# Reading the interface between a minibinder and a bacterial permease

A helical cysteine, with leucines and acidic residues for neighbours, marks the site studied here. The target is a permease from a Bacteroidales bacterium, possibly just one domain of it, and its partner is a 64-residue minibinder. All structures and outcomes below are computed, and none has been confirmed by experiment.

Target sequence: MNLRVIKKDIEFLIGDFVEDCLLFAMLHPDKDRTKVEELIEKASDLADGLFYRVNHPDKSSKKATKAHYKEIGHDLIKGLDDLCEGLSALAK

Starting binder: VPELTKSEKFTFYRAIRYKSPELLERAKRIFARYLYPDEDEAEALAIVDAILEAHREEFAKRPF

Co-folded model of the target and the binder:
Amino acid sequence: MNLRVIKKDIEFLIGDFVEDCLLFAMLHPDKDRTKVEELIEKASDLADGLFYRVNHPDKSSKKATKAHYKEIGHDLIKGLDDLCEGLSALAK
Amino acid sequence: VPELTKSEKFTFYRAIRYKSPELLERAKRIFARYLYPDEDEAEALAIVDAILEAHREEFAKRPF
Repeated sequence: MNLRVIKKDIEFLIGDFVEDCLLFAMLHPDKDRTKVEELIEKASDLADGLFYRVNHPDKSSKKATKAHYKEIGHDLIKGLDDLCEGLSALAK
Repeated sequence: VPELTKSEKFTFYRAIRYKSPELLERAKRIFARYLYPDEDEAEALAIVDAILEAHREEFAKRPF
């Protein structure tokens, strides 16, 4: 797994979520913008945490390094799912 | 149709609402890469496609 690929994957998915947040705010100016801003902040925190982990891998063995990057990818999808659920809840 | 074993449906739902065909295919490859890393790439993509097809109507109805 190339580190640049993982970083680009993180940027793509989280960036897309932030764009959806901005679209929601634009389409629903009557809704509470504070909650949308909180979701954007959470998305930024998720991205920052994942980027830190990409740059600070477990180097104790080749197996540990491979497992480390696999967990980053899994946590990206899981964290994004929670964020997407939060945005869907605001649209109610 | 395979069971949804790892991914939460909200992530898949977002993949189909606003994506151009090119962006949707990129998202599918990312999902396949991280949800089914032990599968051959073609098999992982087939799993992702089956999940999206099984939930197509449900996912299309959501506003966000």

In the starting model, the binder's first helix lies against target D81, C84 and E85. Its second helix covers target D9, F12, L13 and I77, the following loop meets target K70, and its last residue reaches a hydrophobic patch around target F24. Residues belong to the binder unless marked as the target's, and each design is made from, and compared with, the best design so far.

## The first helix

Q: What does E8→V, in the first helix, do to the starting design?

A: The modelled interface improves greatly, and the mutation is kept. E8 only grazes target D81, and valine has no lasting contact, but the binder shifts its pose. S7 now rests on target L80 and makes a backbone hydrogen bond to target D81, while F10 gains target D20 and F64 leaves target L27. Removing a negative charge near an acidic surface may be what allows this new fit.

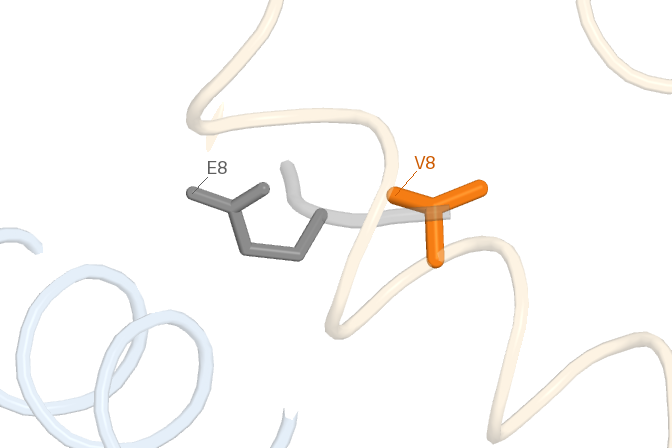
E8→V, with the old binder laid onto the new pose, the old side chain gray and the new one orange; target residues, blue in close-ups, are too distant to appear here. Throughout, dashed lines are the polar contacts of just the one model drawn; some don't hold up in repeat predictions, and the text doesn't count them.

Q: What follows from shortening a nearby side chain with F10→A?

A: Computed binding drops sharply, so F10 stays. Its ring lies against target D20, C84 and L87, whereas alanine just brushes target C84. Distant contacts go too: L35 with target I77, R62 with target L27, and the backbone hydrogen bond from P63 to target S88. The ring appears to help seat the rest of the binder.

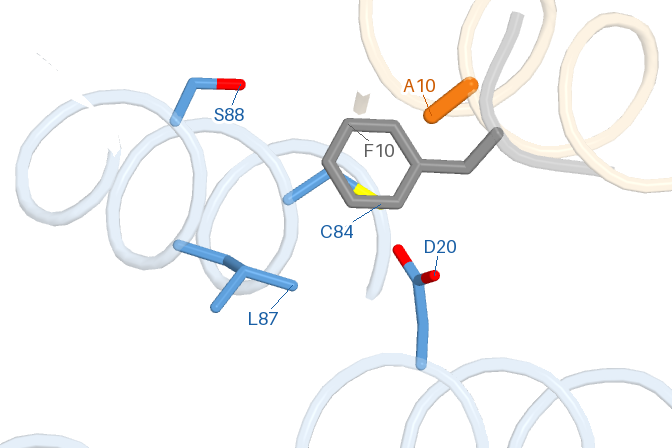
F10→A beside target D20, C84, L87 and S88.

Q: How does a small polar residue, F10→S, fare there?

A: This design is a much poorer predicted binder and is set aside. Serine forms a hydrogen bond with target D20 but gives up the ring's packing, and the same distant contacts disappear. The new bond apparently cannot replace a broad nonpolar surface.

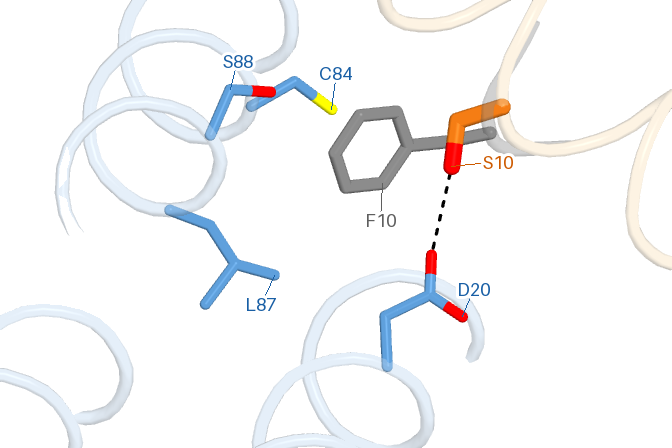
F10→S beside target D20, C84, L87 and S88.

Q: One position along, what is the effect of T11→I?

A: The mutation is expected to hurt and is not kept. Threonine only skims target F12, L13 and D16. Isoleucine presses against target F12 and D16, and K6 gains a contact with target C84. The added packing brings no benefit, perhaps because it puts a nonpolar group against an aspartate that prefers water or a polar partner.

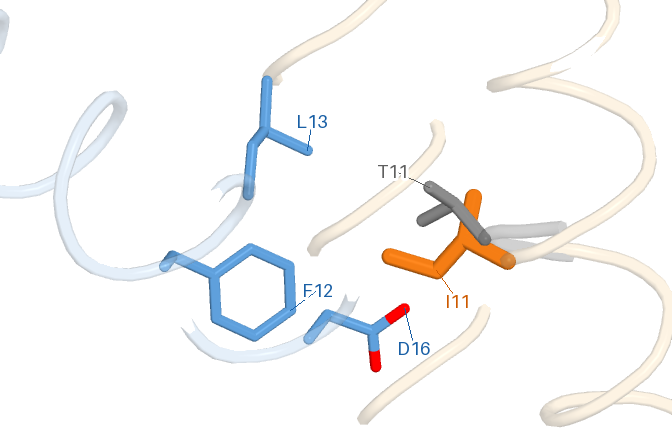
T11→I with target F12, L13 and D16.

## The C-terminal tail

Q: What happens when F64→H changes the ring on the binder's last residue?

A: The modelled interface deteriorates badly, and F64 is retained. Phenylalanine nestles among target D20, L23, F24 and L87, with a backbone hydrogen bond to target H28. Histidine holds no stable contact, and the first helix also loses S7's hydrogen bonds to target D81 and F10's contact with target D20. A smaller, more polar ring probably suits this largely hydrophobic patch less well.

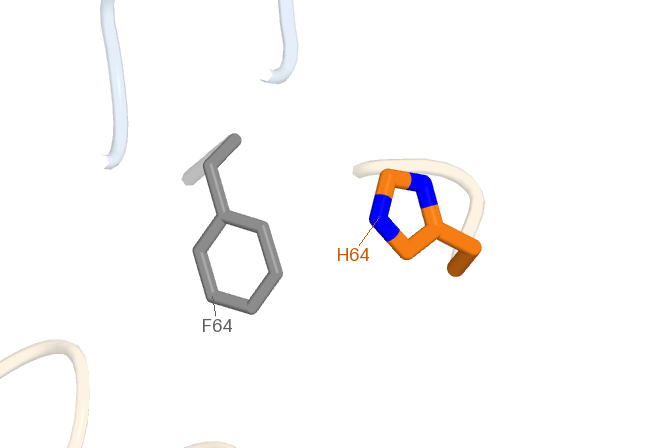
F64→H, with the old binder laid onto the new pose and no target residue near enough to draw.

Q: What about P63→Q, just before it in the tail?

A: It underperforms in silico and is dropped. The backbone of P63 hydrogen-bonds to target S88, while glutamine finds no regular partner. R62 also loses target L27, and both F10 and F64 lose target D20. Proline restricts backbone motion, so it may hold the tail in a shape that presents its neighbours to the target.

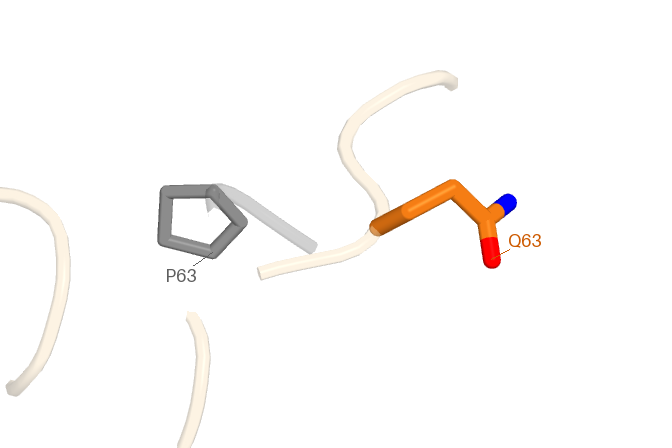
P63→Q, with the old binder overlaid on the new pose and no target residue in range.

## The second helix

Q: How does the design respond to a larger side chain in the second helix, A27→I?

A: Computed binding goes down, so alanine remains. Isoleucine turns a glancing contact with target F12 into real packing, but the pose moves. S7 loses its hold on target L80 and D81, and the backbones of K9, F10 and T11 bond to that aspartate instead. The extra bulk seems to push the first helix into a less favorable alignment.

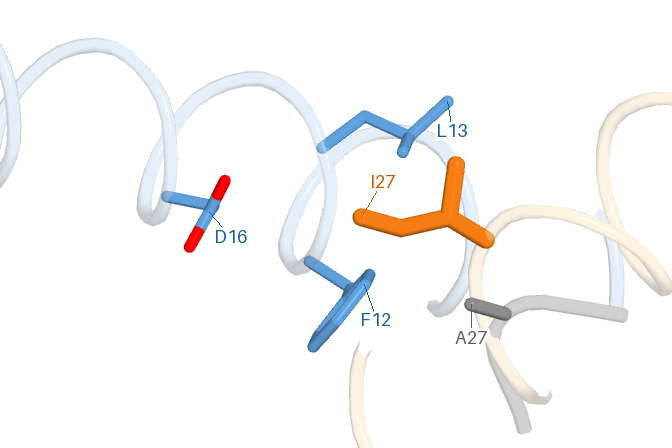
A27→I with target F12, L13 and D16.

## The start of the first helix and the tail

Q: What does K6→P do near the start of the first helix?

A: It gives a better predicted binder and is carried forward alongside V8. Proline lies against target D81 and E85 just as lysine does, and R14 loses its salt bridge to target D16, so the contacts do not explain the gain. Proline is often well tolerated in a helix's first turn, and it may steady the backbone here.

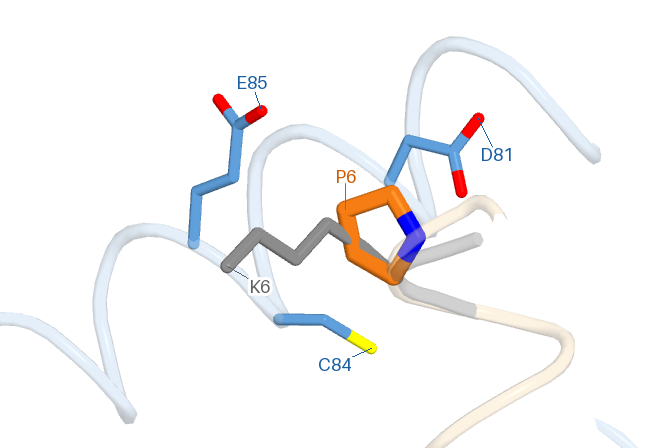
K6→P beside target D81, C84 and E85.

Q: With P6 in place, how does P63→A in the tail perform?

A: The modelled interface deteriorates, and P63 stays. Like glutamine, alanine loses the backbone bond to target S88. R62 parts from target L27, F64 from target H28, and binder L23 from target F12, although A27 gains that phenylalanine and R14 regains target D16. Two quite different replacements loosen the tail, which supports a role for proline's rigidity.

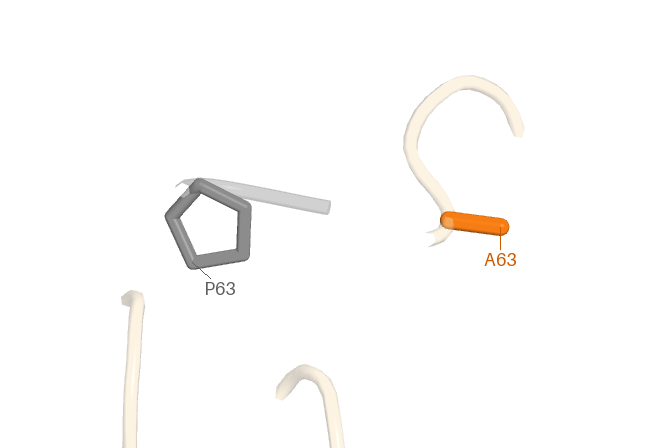
P63→A, with the old binder laid onto the new pose and no target residue close enough to show.

Q: Back in the first helix, what comes of P6→I?

A: This design underperforms in silico, so proline is kept. Isoleucine preserves the contacts with target D81 and E85, adds a backbone hydrogen bond to the former, and reaches target C84. R14 also engages target D16 and D20. These extra contacts do not account for the result, but proline's advantage over both lysine and isoleucine suggests that backbone shape matters at this position.

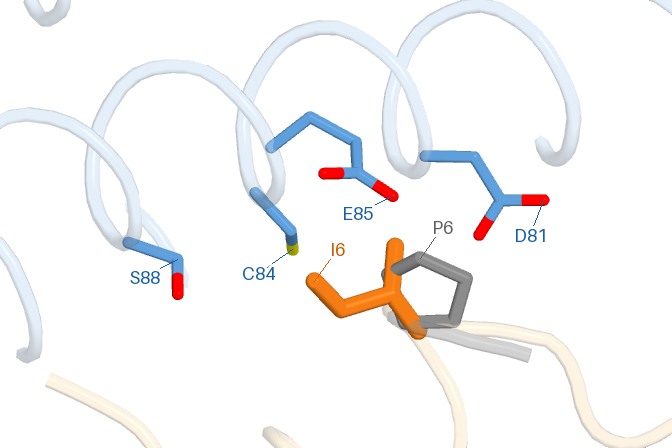
P6→I beside target D81, C84, E85 and S88.

## The faces of the two helices

Q: What is the result of I30→N in the second helix?

A: The result is a poorer predicted binder, which is set aside. Isoleucine spans target D9, F12 and L13, while asparagine keeps the aspartate and leucine but loses the phenylalanine. A polar amide is probably a worse partner for that ring than a branched hydrocarbon is.

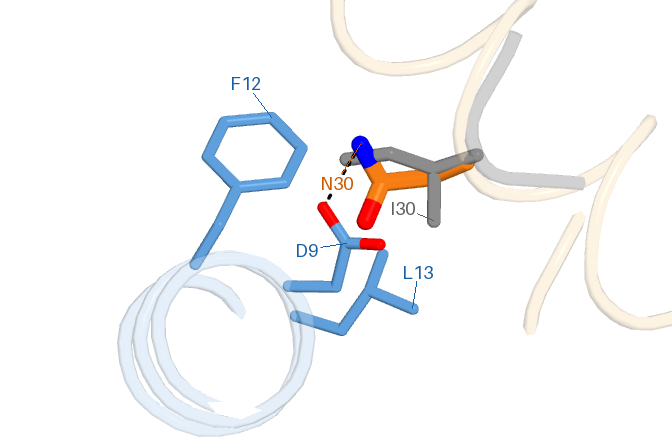
I30→N with target D9, F12 and L13.

Q: How does F10→S behave now that the first helix carries P6?

A: Computed binding again falls steeply, and F10 remains. Serine trades the packing against target D20, C84 and L87 for a hydrogen bond to the aspartate, and the tail loses contacts with target D20, L27 and S88. New polar links, from T5 to target D81 and from T11 and R14 to target D16, do not make up the difference.

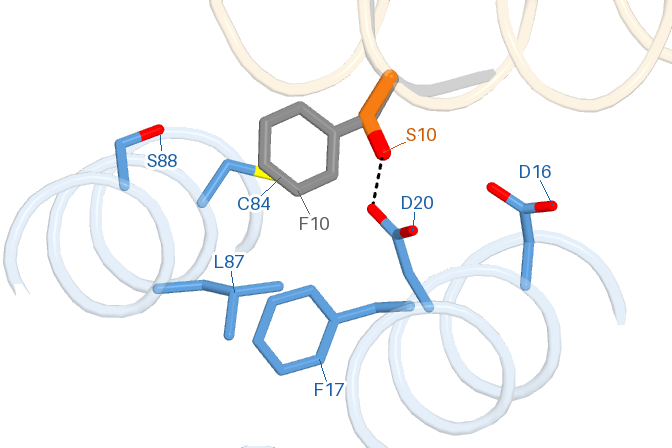
F10→S among target D16, F17, D20, C84, L87 and S88.

## The tail and the loop after the second helix

Q: What does a flexible nonpolar side chain, F64→M, do at the end of the tail?

A: It is expected to hurt a great deal and is not adopted. Methionine keeps none of phenylalanine's contacts with target D20, L23, F24, H28 and L87. R62 and P63 lose their partners too, and F10 loses target L87, though R14 gains its salt bridge to target D16. Together with the histidine design, this suggests that the patch favors a side chain that is both aromatic and strongly nonpolar.

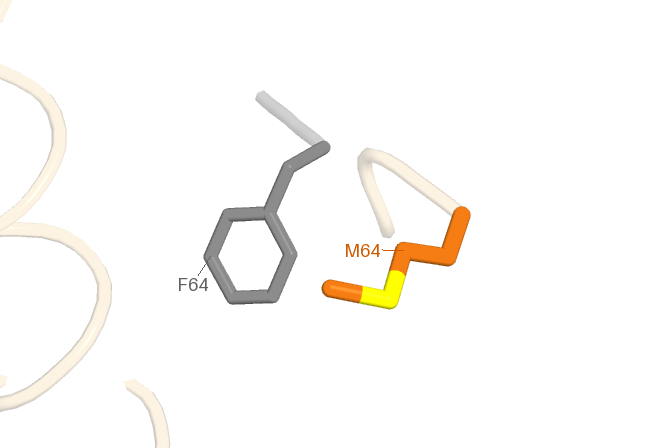
F64→M, with the old binder overlaid on the new pose and no target residue near enough to draw.

Q: In the loop after the second helix, what is the effect of D38→W?

A: The design underperforms by a wide margin in silico, so D38 stays. Aspartate forms a salt bridge with target K70, whereas tryptophan settles on nothing in the target. The only gain is a contact between Y34 and target M1. The lost charge pair is the likeliest cause, although the bulky ring could also disturb the loop.

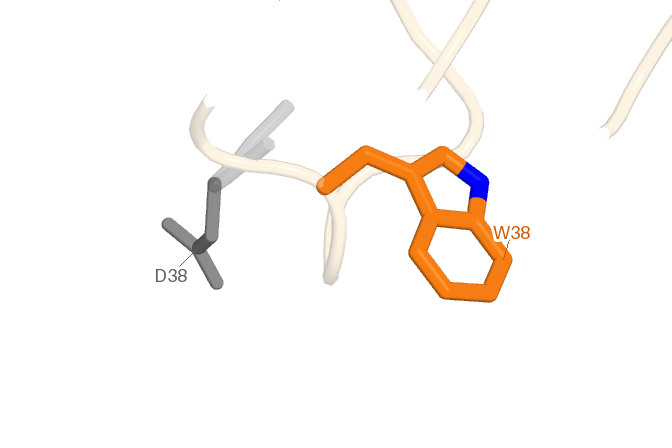
D38→W, with the old binder laid onto the new pose and no target residue in range.

Q: And what of its neighbour in the loop, with P37→Y?

A: Computed binding declines, and the mutation is dropped. Both side chains lean on target K70, and Y34 again picks up target M1, so the contacts offer no clear cause. Proline may help shape the loop that positions D38.

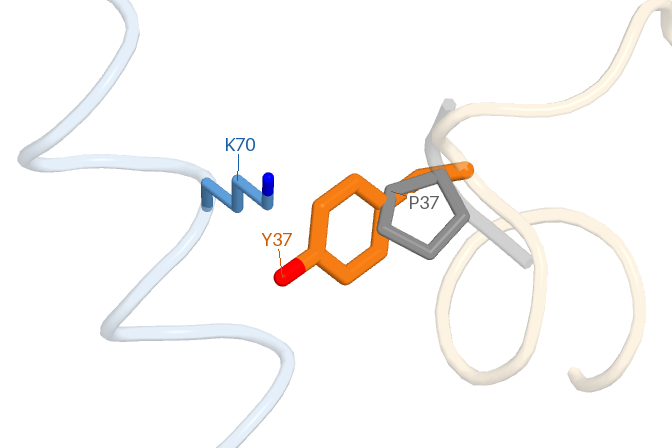
P37→Y beside target K70.

## Around the target's cysteine

Q: How does an amide in the first helix, F10→N, compare with the ring?

A: It makes a far poorer predicted binder and is not kept. Asparagine scarcely reaches target D20 and C84 and misses target L87. T5 and R14 gain polar contacts with target D81 and D16 respectively, but the tail again slips from target D20, L27 and S88. As with alanine and serine, lost nonpolar bulk is the probable reason.

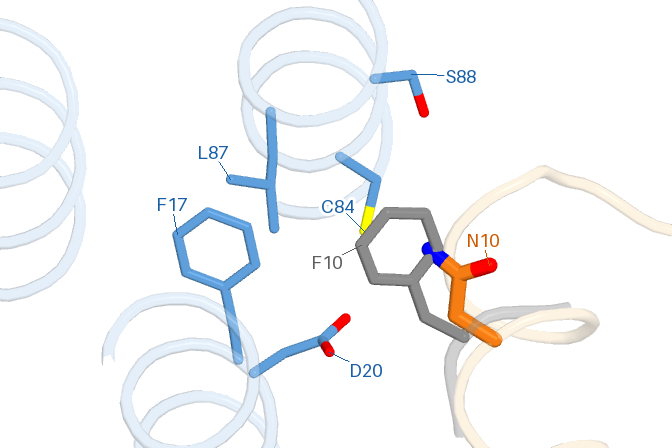
F10→N among target F17, D20, C84, L87 and S88.

Q: What happens with a charge at the same position, F10→E?

A: The modelled interface deteriorates severely, leaving F10 in place. The ring's packing is gone, and glutamate sits close to the like charge of target D20. The tail loses the same contacts as with asparagine, while T5 gains target D81 and R14 gains target D16 and D20. Repulsion may contribute, but neutral replacements also fare very poorly, which points to the missing ring as the shared cause.

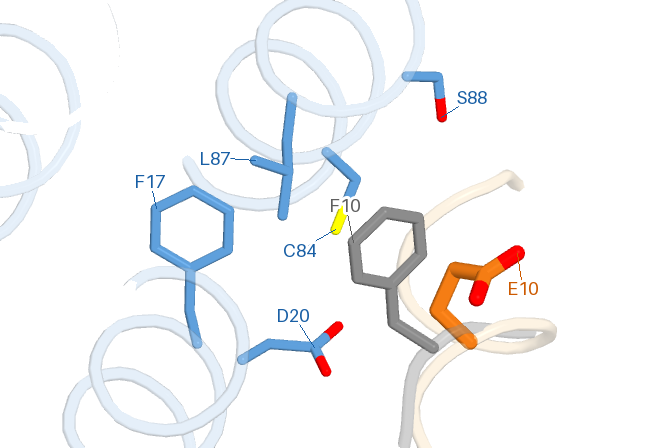
F10→E among target F17, D20, C84, L87 and S88.

Q: One helical turn earlier, what does S7→K do?

A: It outperforms the best design so far in silico and is kept. Serine touches target L80 and hydrogen-bonds to target D81 through both side chain and backbone. Lysine gives up the side-chain bond but keeps the rest, adds packing against target L13 and C84, hydrogen-bonds to the backbone of target L13, and forms a salt bridge with target D16. T11 and R14 now engage that aspartate as well. Lysine's long hydrocarbon stem and charged tip seem well matched to a nonpolar surface edged with acids.

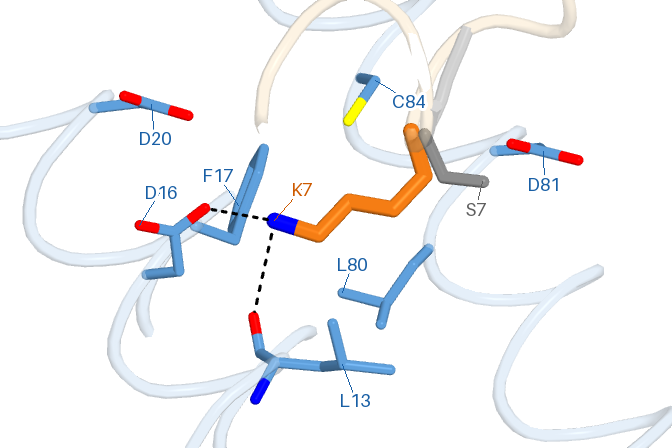
S7→K among target L13, D16, F17, D20, L80, D81 and C84.

## The whole interface

The best design overall carries K6→P/S7→K/E8→V. It is a far better predicted binder than the starting design, and its interface is modelled with confidence.

Final binder: VPELTPKVKFTFYRAIRYKSPELLERAKRIFARYLYPDEDEAEALAIVDAILEAHREEFAKRPF

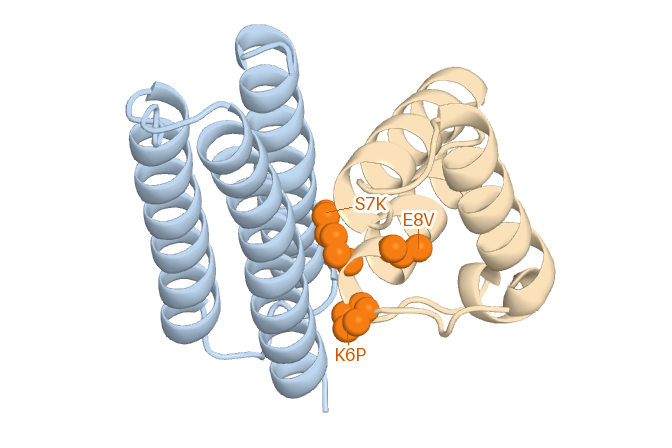
The final complex, with the target pale blue, the binder pale orange and the side chains of K6→P/S7→K/E8→V as orange spheres.

The predictions favor two phenylalanine anchors: F10 against target D20, C84 and L87, and F64 in the patch around target L23, F24 and L87. Every replacement tried at either position is very costly, though larger aromatics are untested there. On the second helix, they favor nonpolar I30 and small A27 beside target F12. F31, Y34 and L35 cover target I77 in the model, but no mutation probes them.

Charge should complement the target. The predictions favor lysine at position 7 reaching target D16, aspartate at position 38 facing target K70, and valine over glutamate at position 8. They also prefer proline at positions 6, 37 and 63, probably for the backbone shapes it imposes.

The changes they disfavor are shrinking the anchors or making them polar, putting isoleucine at position 11 or 27, and replacing those prolines. Extra contacts alone are a poor guide, since several designs gain them and still lose computed binding.